Side-chain changes in a minibinder against a HlyD family protein from Ignavibacteria

Target sequence: MKILIVDDSARMRNMIKSMVRLKQKPQDTLEFFECSDGTDAINEYEKIHPDWLLMDIAMKNMNGLDASAIIKKRFPEAKIIIITNYDDAQFRLRALQSGIVHYILKENLNQIQEIINEPNLKRTF

Starting binder sequence: PLLYEKVGAEGEKLFSNGIQSEGLFDAYIYMLNTILEKQKLSEKDKEKVRSYIKKFEKQKKDFLAQ

In silico complex, binder last:
Amino acid sequence: MKILIVDDSARMRNMIKSMVRLKQKPQDTLEFFECSDGTDAINEYEKIHPDWLLMDIAMKNMNGLDASAIIKKRFPEAKIIIITNYDDAQFRLRALQSGIVHYILKENLNQIQEIINEPNLKRTF
Amino acid sequence: PLLYEKVGAEGEKLFSNGIQSEGLFDAYIYMLNTILEKQKLSEKDKEKVRSYIKKFEKQKKDFLAQ
């Protein structure tokens, strides 16, 4: 399983990786890819075709909602989890309008494991 | 239960069972600090959140010293 993590904080990316590994089965291969910029995320998605894209909203050059919308338009099969500090109704609506059904607050990182290991679960809103 | 109670209890269960890493300690401490910053809590509840953070920070320090 290939996971692309996009957040401008290396410490946050390490926390996210630890949460994903928490319930990893011993037989599963898990490969992480990382970038710190929404623009780079688009290019890296095209190269990697990850099973999951974990995307922060607040980044310097391109916000994660804009990057996710571009990726989802180009790759409708993309599985994207928004992971953010912002509990904002407008941002949640924009994610849904782009076909993104997983929106997690950073105070609730433990939800990542539930989504990735049980992908047939209901949407996290 | 309140979000901090769930997060705190999950962290305690993991760490007392030896499921530990720097990233896991950082994640649970980060979630608790974010709860403390963003949520309207009583002073009693804030003290409980700070108690969890202090406990996990000590356990992290002990883990890294191994």

The target is a HlyD family type I secretion membrane fusion protein from Ignavibacteria, or possibly one domain of it, and the binder has 66 residues and three helices. One side of the target site is a helix bearing Arg11, Met12, Asn14, Met15, Ser18, Met19 and Leu22. The other comprises Leu105 in a strand, Asn85, Lys106, Glu107 and Asn108 in loops, and the helical residues Leu109 and Asn110. The binder lays its second helix across this surface and adds contacts from its first.

All structures and effects come from computational prediction, with none measured by experiment. Each variant makes one change to the incumbent, the best binder up to that point, and is compared with it.

Lys6Arg, in the binder's first helix, is predicted to strengthen binding. The original lysine only grazes target Asn110, and the arginine makes no lasting contact with the target, so the contacts do not explain the gain. The change keeps a positive charge at the edge of the interface, and this variant becomes the incumbent.

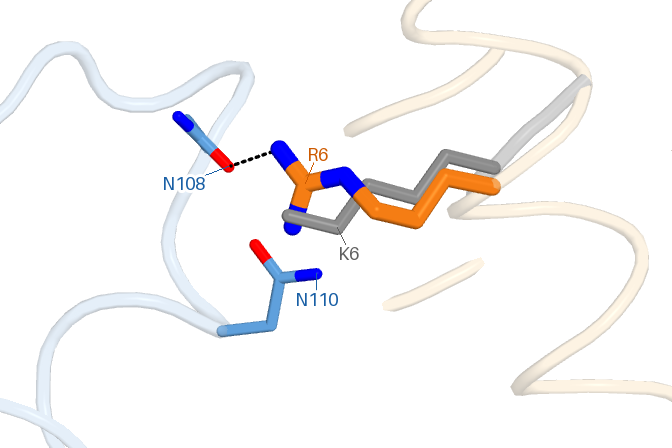
Lys6Arg near target Asn108 and Asn110, with the old side chain in gray, the new one in orange and target residues in blue, as in all close-ups. In every panel, a dashed line is a polar contact in that particular model; the description keeps to bonds found in a majority of the models.

Thr34Tyr is computed to be strongly unfavorable. The threonine, in the binder's second helix, rests against target Glu107, and with tyrosine there the complex can no longer be modelled reliably. A large aromatic ring probably does not fit where the helix runs this close to the target loop.

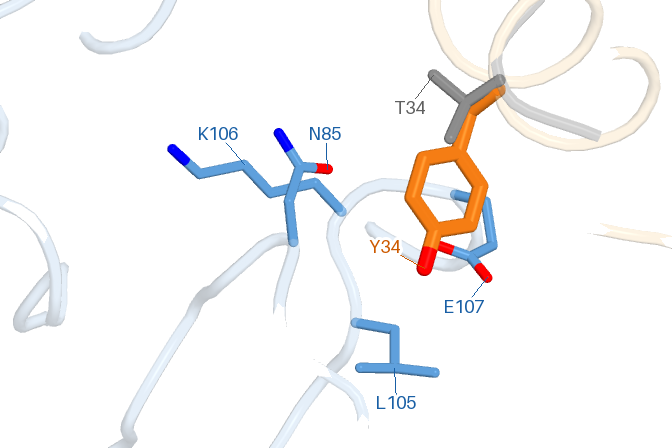
Thr34Tyr overlaid on the incumbent's pose, with target Asn85, Leu105, Lys106 and Glu107.

Asp26Tyr is predicted to weaken binding greatly. Earlier along the same binder helix, the aspartate forms a salt bridge with target Arg11 and lies against target Met15. The variant has no dependable docked position. Tyrosine removes the charge that complements the arginine and adds considerable bulk, and either could be responsible.

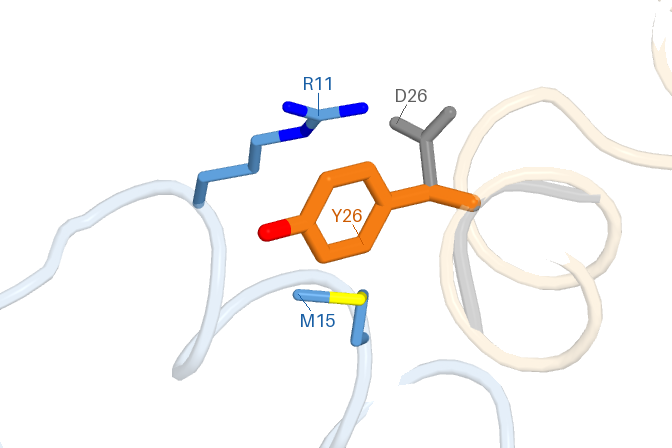
Asp26Tyr overlaid on the incumbent's pose, with target Arg11 and Met15.

Lys60Pro, in the binder's third helix, is predicted to be harmful. The lysine sits near the like charge of target Arg11, whereas the proline has no persistent target contact. Elsewhere, binder Gly23 gains a backbone hydrogen bond to target Ser18 and binder Met31 reaches target Asn110, but binder Ala27 loses its contact with target Met19. Proline lacks the backbone hydrogen that a helix needs, so distortion of the binder may outweigh any relief of charge repulsion.

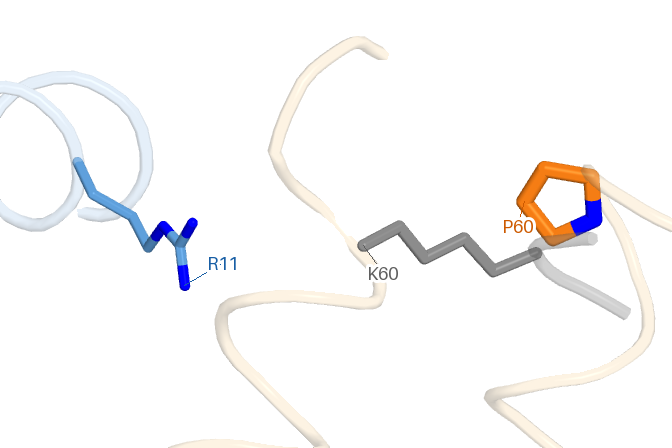
Lys60Pro shown with target Arg11.

For Tyr30Gly, the computed effect is strongly unfavorable. Tyr30, in the binder's second helix, bridges both sides of the site: it contacts target Met12, Met15 and Lys106 and forms a hydrogen bond with target Asn85. With glycine, the binder's placement becomes uncertain. Removing the side chain likely leaves the two methionines uncovered and also makes the helix more flexible.

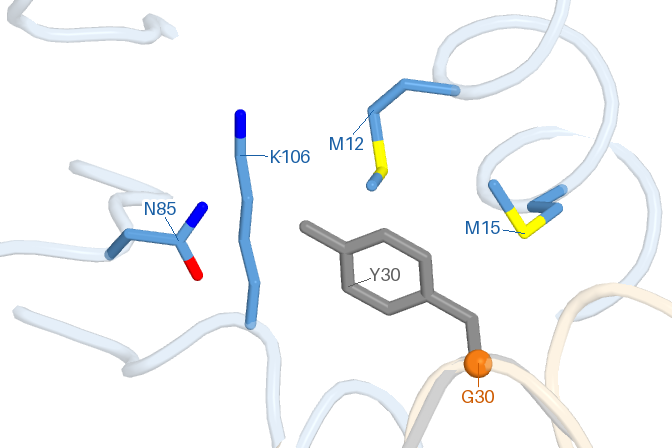
Tyr30Gly overlaid on the incumbent's pose, with target Met12, Met15, Asn85 and Lys106.

Tyr30Leu is predicted to be harmless, with binding about level with the incumbent's. Leucine keeps the contacts with target Met12 and Met15 while giving up Lys106 and the hydrogen bond to Asn85. Binder Met31 trades target Asn108 for Asn110, and binder Ile35 loses touch with target Glu107. The result suggests that covering the methionines with a nonpolar side chain matters more here than the tyrosine's ring or hydroxyl. With no gain, the incumbent keeps its tyrosine.

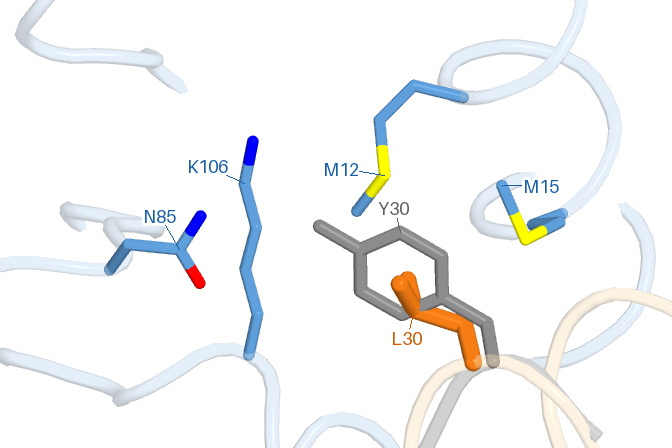
Tyr30Leu shown with target Met12, Met15, Asn85 and Lys106.

A large weakening of binding is predicted for Ala27Leu. The alanine, in the binder's second helix, fits against target Met15 and Met19. Leucine retains both contacts and extends to target Leu109, yet the added hydrophobic contact does not pay. The space is probably tight enough that a larger side chain strains the fit of the helix.

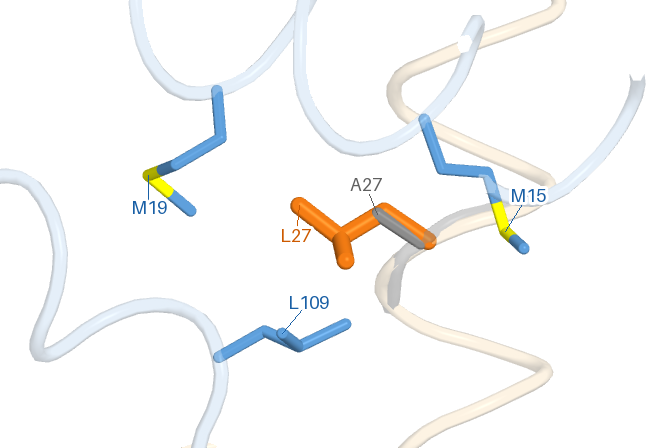
Ala27Leu shown with target Met15, Met19 and Leu109.

Gly23Ala is predicted to be very harmful. The glycine, near the start of the binder's second helix, only brushes target Asn14, Met15 and Ser18, but adding a methyl group leaves the variant without a reliable bound arrangement. The two helices may approach too closely for any side chain, or the binder may need a backbone shape that glycine adopts most easily.

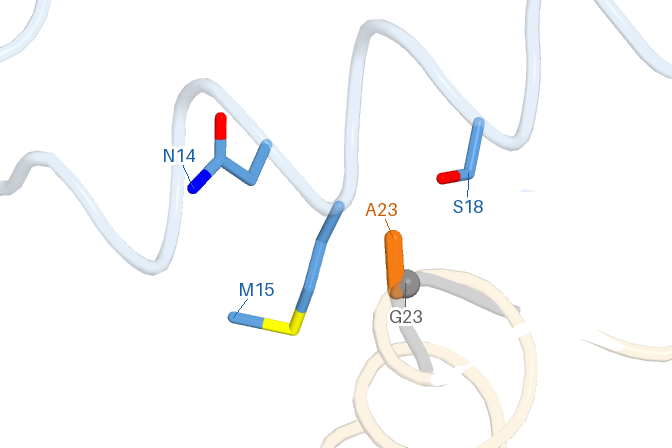
Gly23Ala overlaid on the incumbent's pose, with target Asn14, Met15 and Ser18.

Arg6Tyr, a second change at this position in the binder's first helix, is computed to be highly unfavorable. The arginine has no lasting target contact to lose, yet the tyrosine variant cannot be placed on the target with confidence. The contacts again offer no explanation, although the two residues that are accommodated here, lysine and arginine, are both flexible and positively charged.

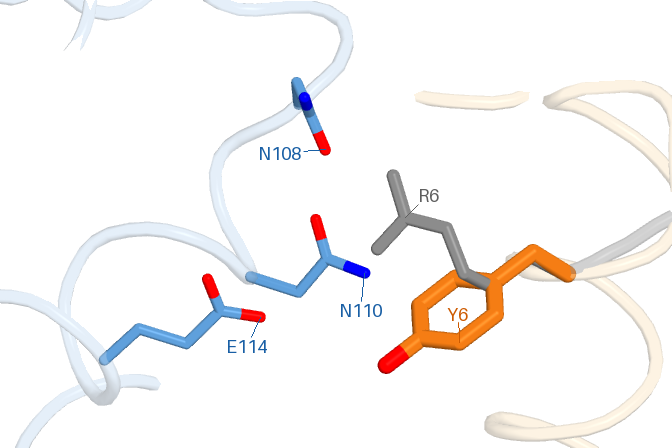
Arg6Tyr overlaid on the incumbent's pose, with target Asn108, Asn110 and Glu114.

Ala65Asn is computed to be neutral. The position lies at the end of the binder's third helix, and neither alanine nor asparagine engages the target, which is consistent with the lack of effect. The change is not carried forward.

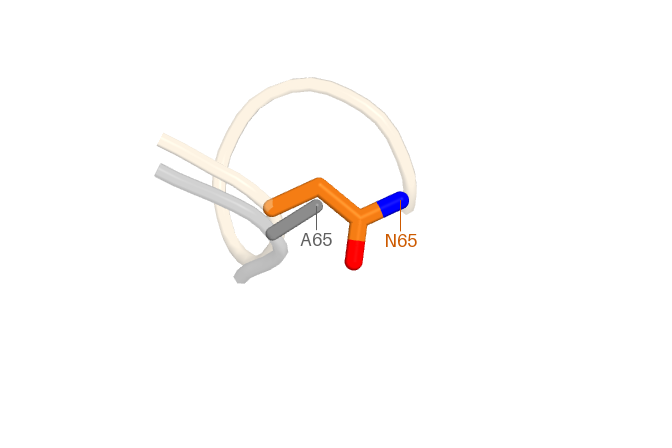
Ala65Asn, with no target residue near enough to be drawn.

Ile19Asp is predicted to weaken binding sharply. The isoleucine, in the loop between the binder's first two helices, makes only glancing contact with target Leu22. Aspartate lies more closely against that leucine, placing a charge beside a nonpolar side chain that cannot compensate for the water it would shed. Across the interface, the salt bridge from binder Lys38 to target Glu107 also disappears. Both may contribute to the loss.

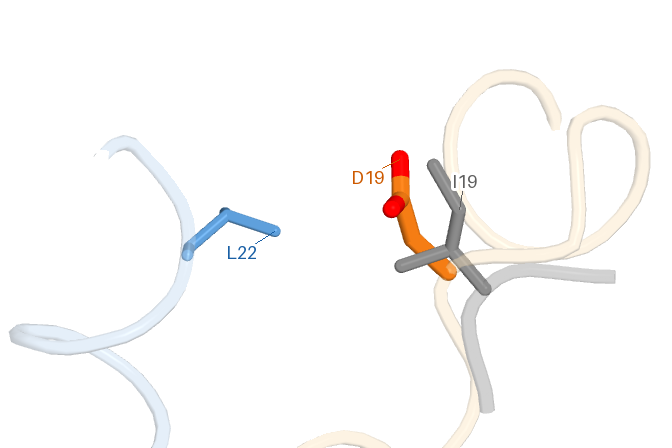
Ile19Asp shown with target Leu22.

Gln39Arg is predicted to be helpful. The glutamine, in the loop after the binder's second helix, has no consistent contact with the target. Arginine reaches target Glu107, lying against it and forming a salt bridge, and this pairing is the likely source of the gain. It appears to take over from binder Lys38, which no longer bridges to that glutamate. The variant becomes the incumbent, now carrying Lys6Arg + Gln39Arg.

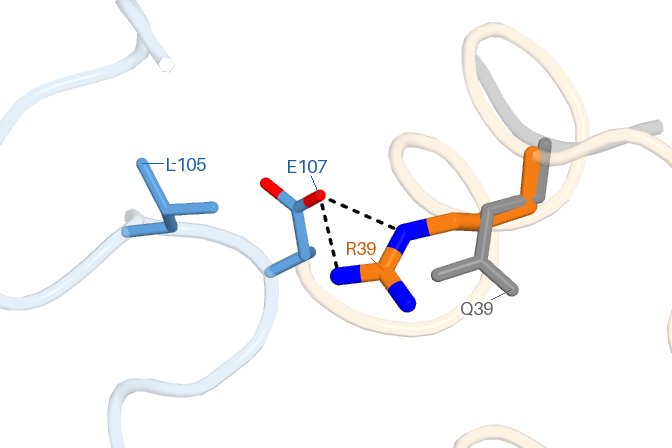
Gln39Arg shown with target Leu105 and Glu107.

Ala27Ser is computed to be strongly unfavorable. Where alanine makes nonpolar contact with target Met15 and Met19, serine keeps the Met19 contact and forms a hydrogen bond to the backbone of Met15. That bond may be poor compensation for burying a hydroxyl between methionines. Taken with the leucine variant, this suggests that binder position 27 needs to be both small and nonpolar.

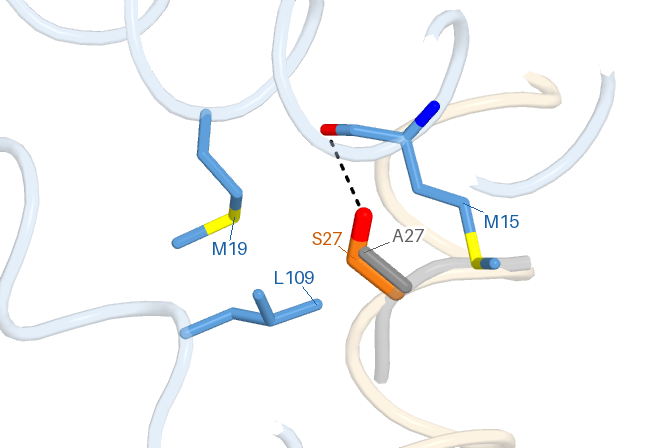
Ala27Ser shown with target Met15, Met19 and Leu109.

Glu10Asp leaves predicted binding essentially unchanged. From the binder's first helix, either acid forms a hydrogen bond with target Asn110, so the interaction seems to tolerate a side chain that is shorter by one carbon. The incumbent retains glutamate.

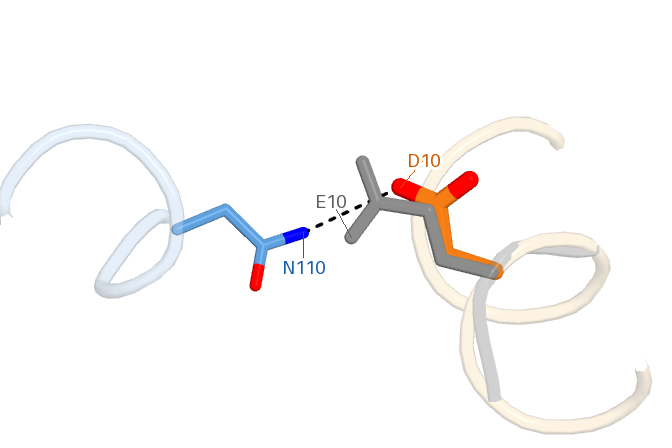
Glu10Asp shown with target Asn110.

Asp26Glu is predicted to be harmless but brings no benefit. Glutamate preserves both the salt bridge to target Arg11 and the contact with target Met15, while binder Met31 picks up a contact with target Asn110. Set beside the tyrosine variant, this points to negative charge being more important at this position than exact length. Aspartate stays in the incumbent.

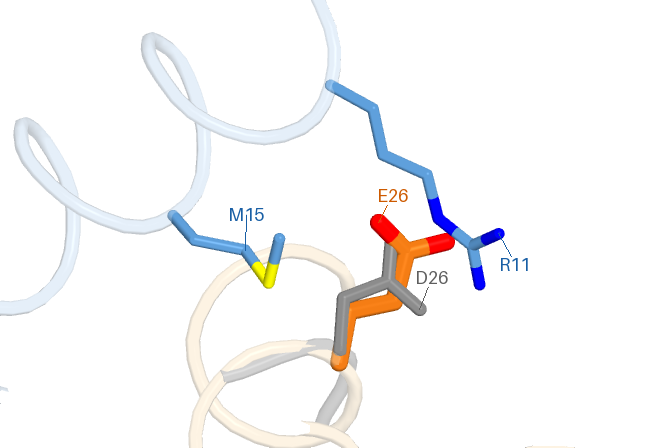
Asp26Glu shown with target Arg11 and Met15.

Tyr30Val is predicted to be very harmful. Of the tyrosine's target partners, Met12, Met15, Asn85 and Lys106, valine keeps only Met15, although binder Met31 again gains target Asn110. Leucine also gives up Asn85 and Lys106, with no predicted penalty, so the likely problem is that valine is too short to reach Met12. Branching next to the backbone also makes valine less suited to a helix.

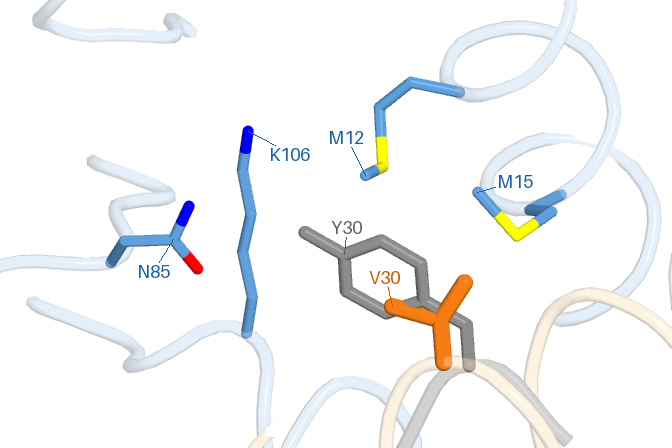
Tyr30Val shown with target Met12, Met15, Asn85 and Lys106.

With Leu24Arg, binding is predicted to weaken greatly. The leucine, early in the binder's second helix, sits against target Ser18 and Leu22, and the arginine variant yields no trustworthy model of the complex. A long, charged side chain is probably a poor match for this largely nonpolar patch, and nearby target Arg21 may repel it.

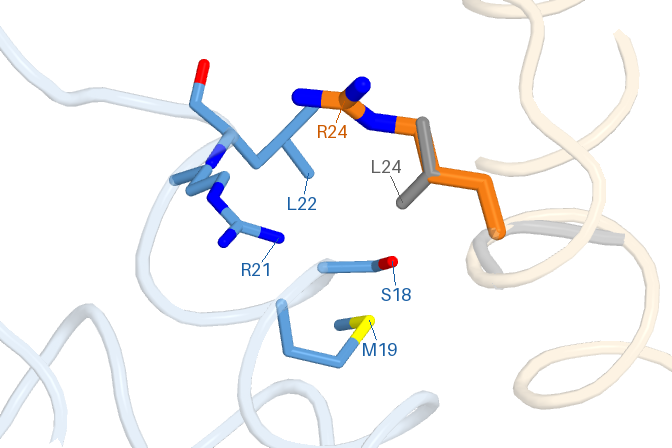
Leu24Arg overlaid on the incumbent's pose, with target Ser18, Met19, Arg21 and Leu22.

The computed effect of Lys38Arg is neutral. At the end of the binder's second helix, the lysine donates a hydrogen bond to the backbone of target Asn85. Arginine keeps that bond and also leans against the same residue, without a clear gain. Either basic side chain appears to serve, and the incumbent keeps lysine.

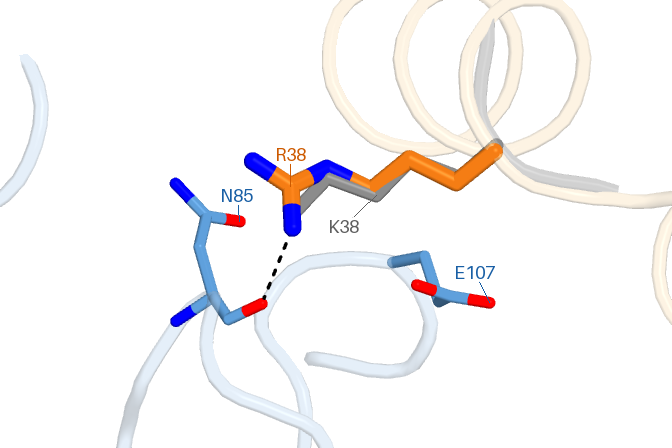
Lys38Arg shown with target Asn85 and Glu107.

Met31His is computed to be unfavorable. From the middle of the binder's second helix, the methionine extends along target Glu107, Asn108 and Leu109. Histidine contacts only Glu107, forming a hydrogen bond to its backbone. Binder Leu24 gains target Met19 and binder Tyr30 gains target Glu107, but binder Glu10, Tyr28 and Ile35 lose their respective contacts with target Asn110, Met19 and Glu107. A rigid, polar ring probably cannot follow the surface toward Leu109 as methionine does, and the surrounding interface adjusts at a net cost.

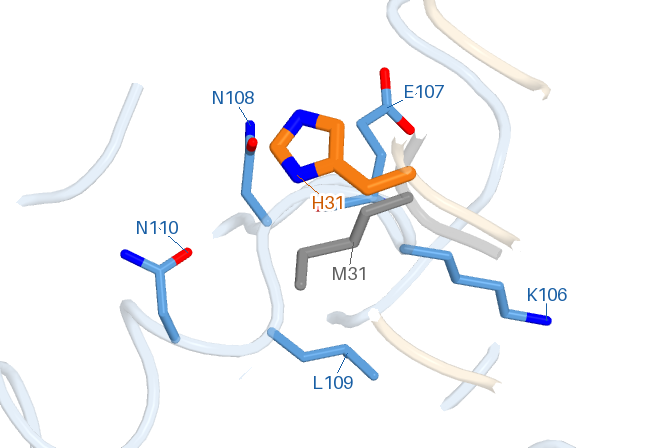
Met31His shown with target Lys106, Glu107, Asn108, Leu109 and Asn110.

The best design overall is Lys6Arg + Gln39Arg. It is predicted to bind much more strongly than the starting binder, and its interface is modelled with confidence.

Final binder sequence: PLLYERVGAEGEKLFSNGIQSEGLFDAYIYMLNTILEKRKLSEKDKEKVRSYIKKFEKQKKDFLAQ

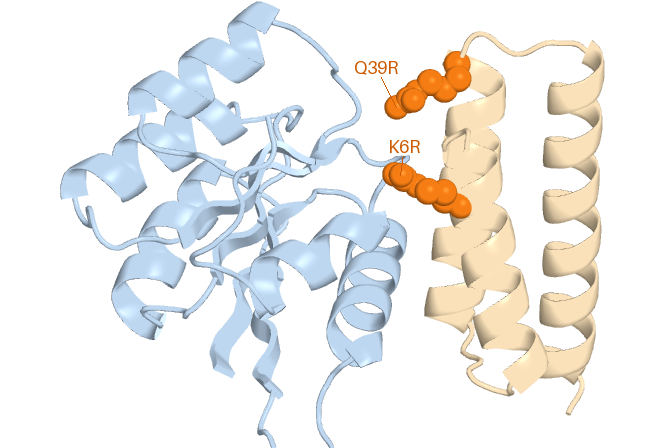
The whole final complex, with the target in pale blue, the binder in pale orange and the side chains that differ from the start as orange spheres.

Against this target, the predictions favor a helix that fits closely over the nonpolar patch of Met12, Met15, Met19 and Leu22. On the binder, that means glycine at 23, a hydrophobic residue such as leucine at 24, and a small nonpolar alanine at 27. Position 30 needs enough reach to cover both target Met12 and Met15, which tyrosine and leucine provide. Beside the target's Glu107 loop, the predictions favor a flexible, nonpolar methionine at 31 and a compact threonine at 34.

Around this core, the favored binder residues complement the target's polar groups: an acid at 26 for Arg11, an acid at 10 for Asn110, lysine or arginine at 38 for the backbone of Asn85, and arginine at 39 for Glu107. Arginine is also preferred at binder position 6, for reasons the contacts do not reveal. The changes to avoid, according to the predictions, are added bulk at 23, 27 or 34, tyrosine at 6 or 26, a short side chain at 30, charged or polar replacements at 19, 24, 27 or 31, and proline at 60 within the third helix.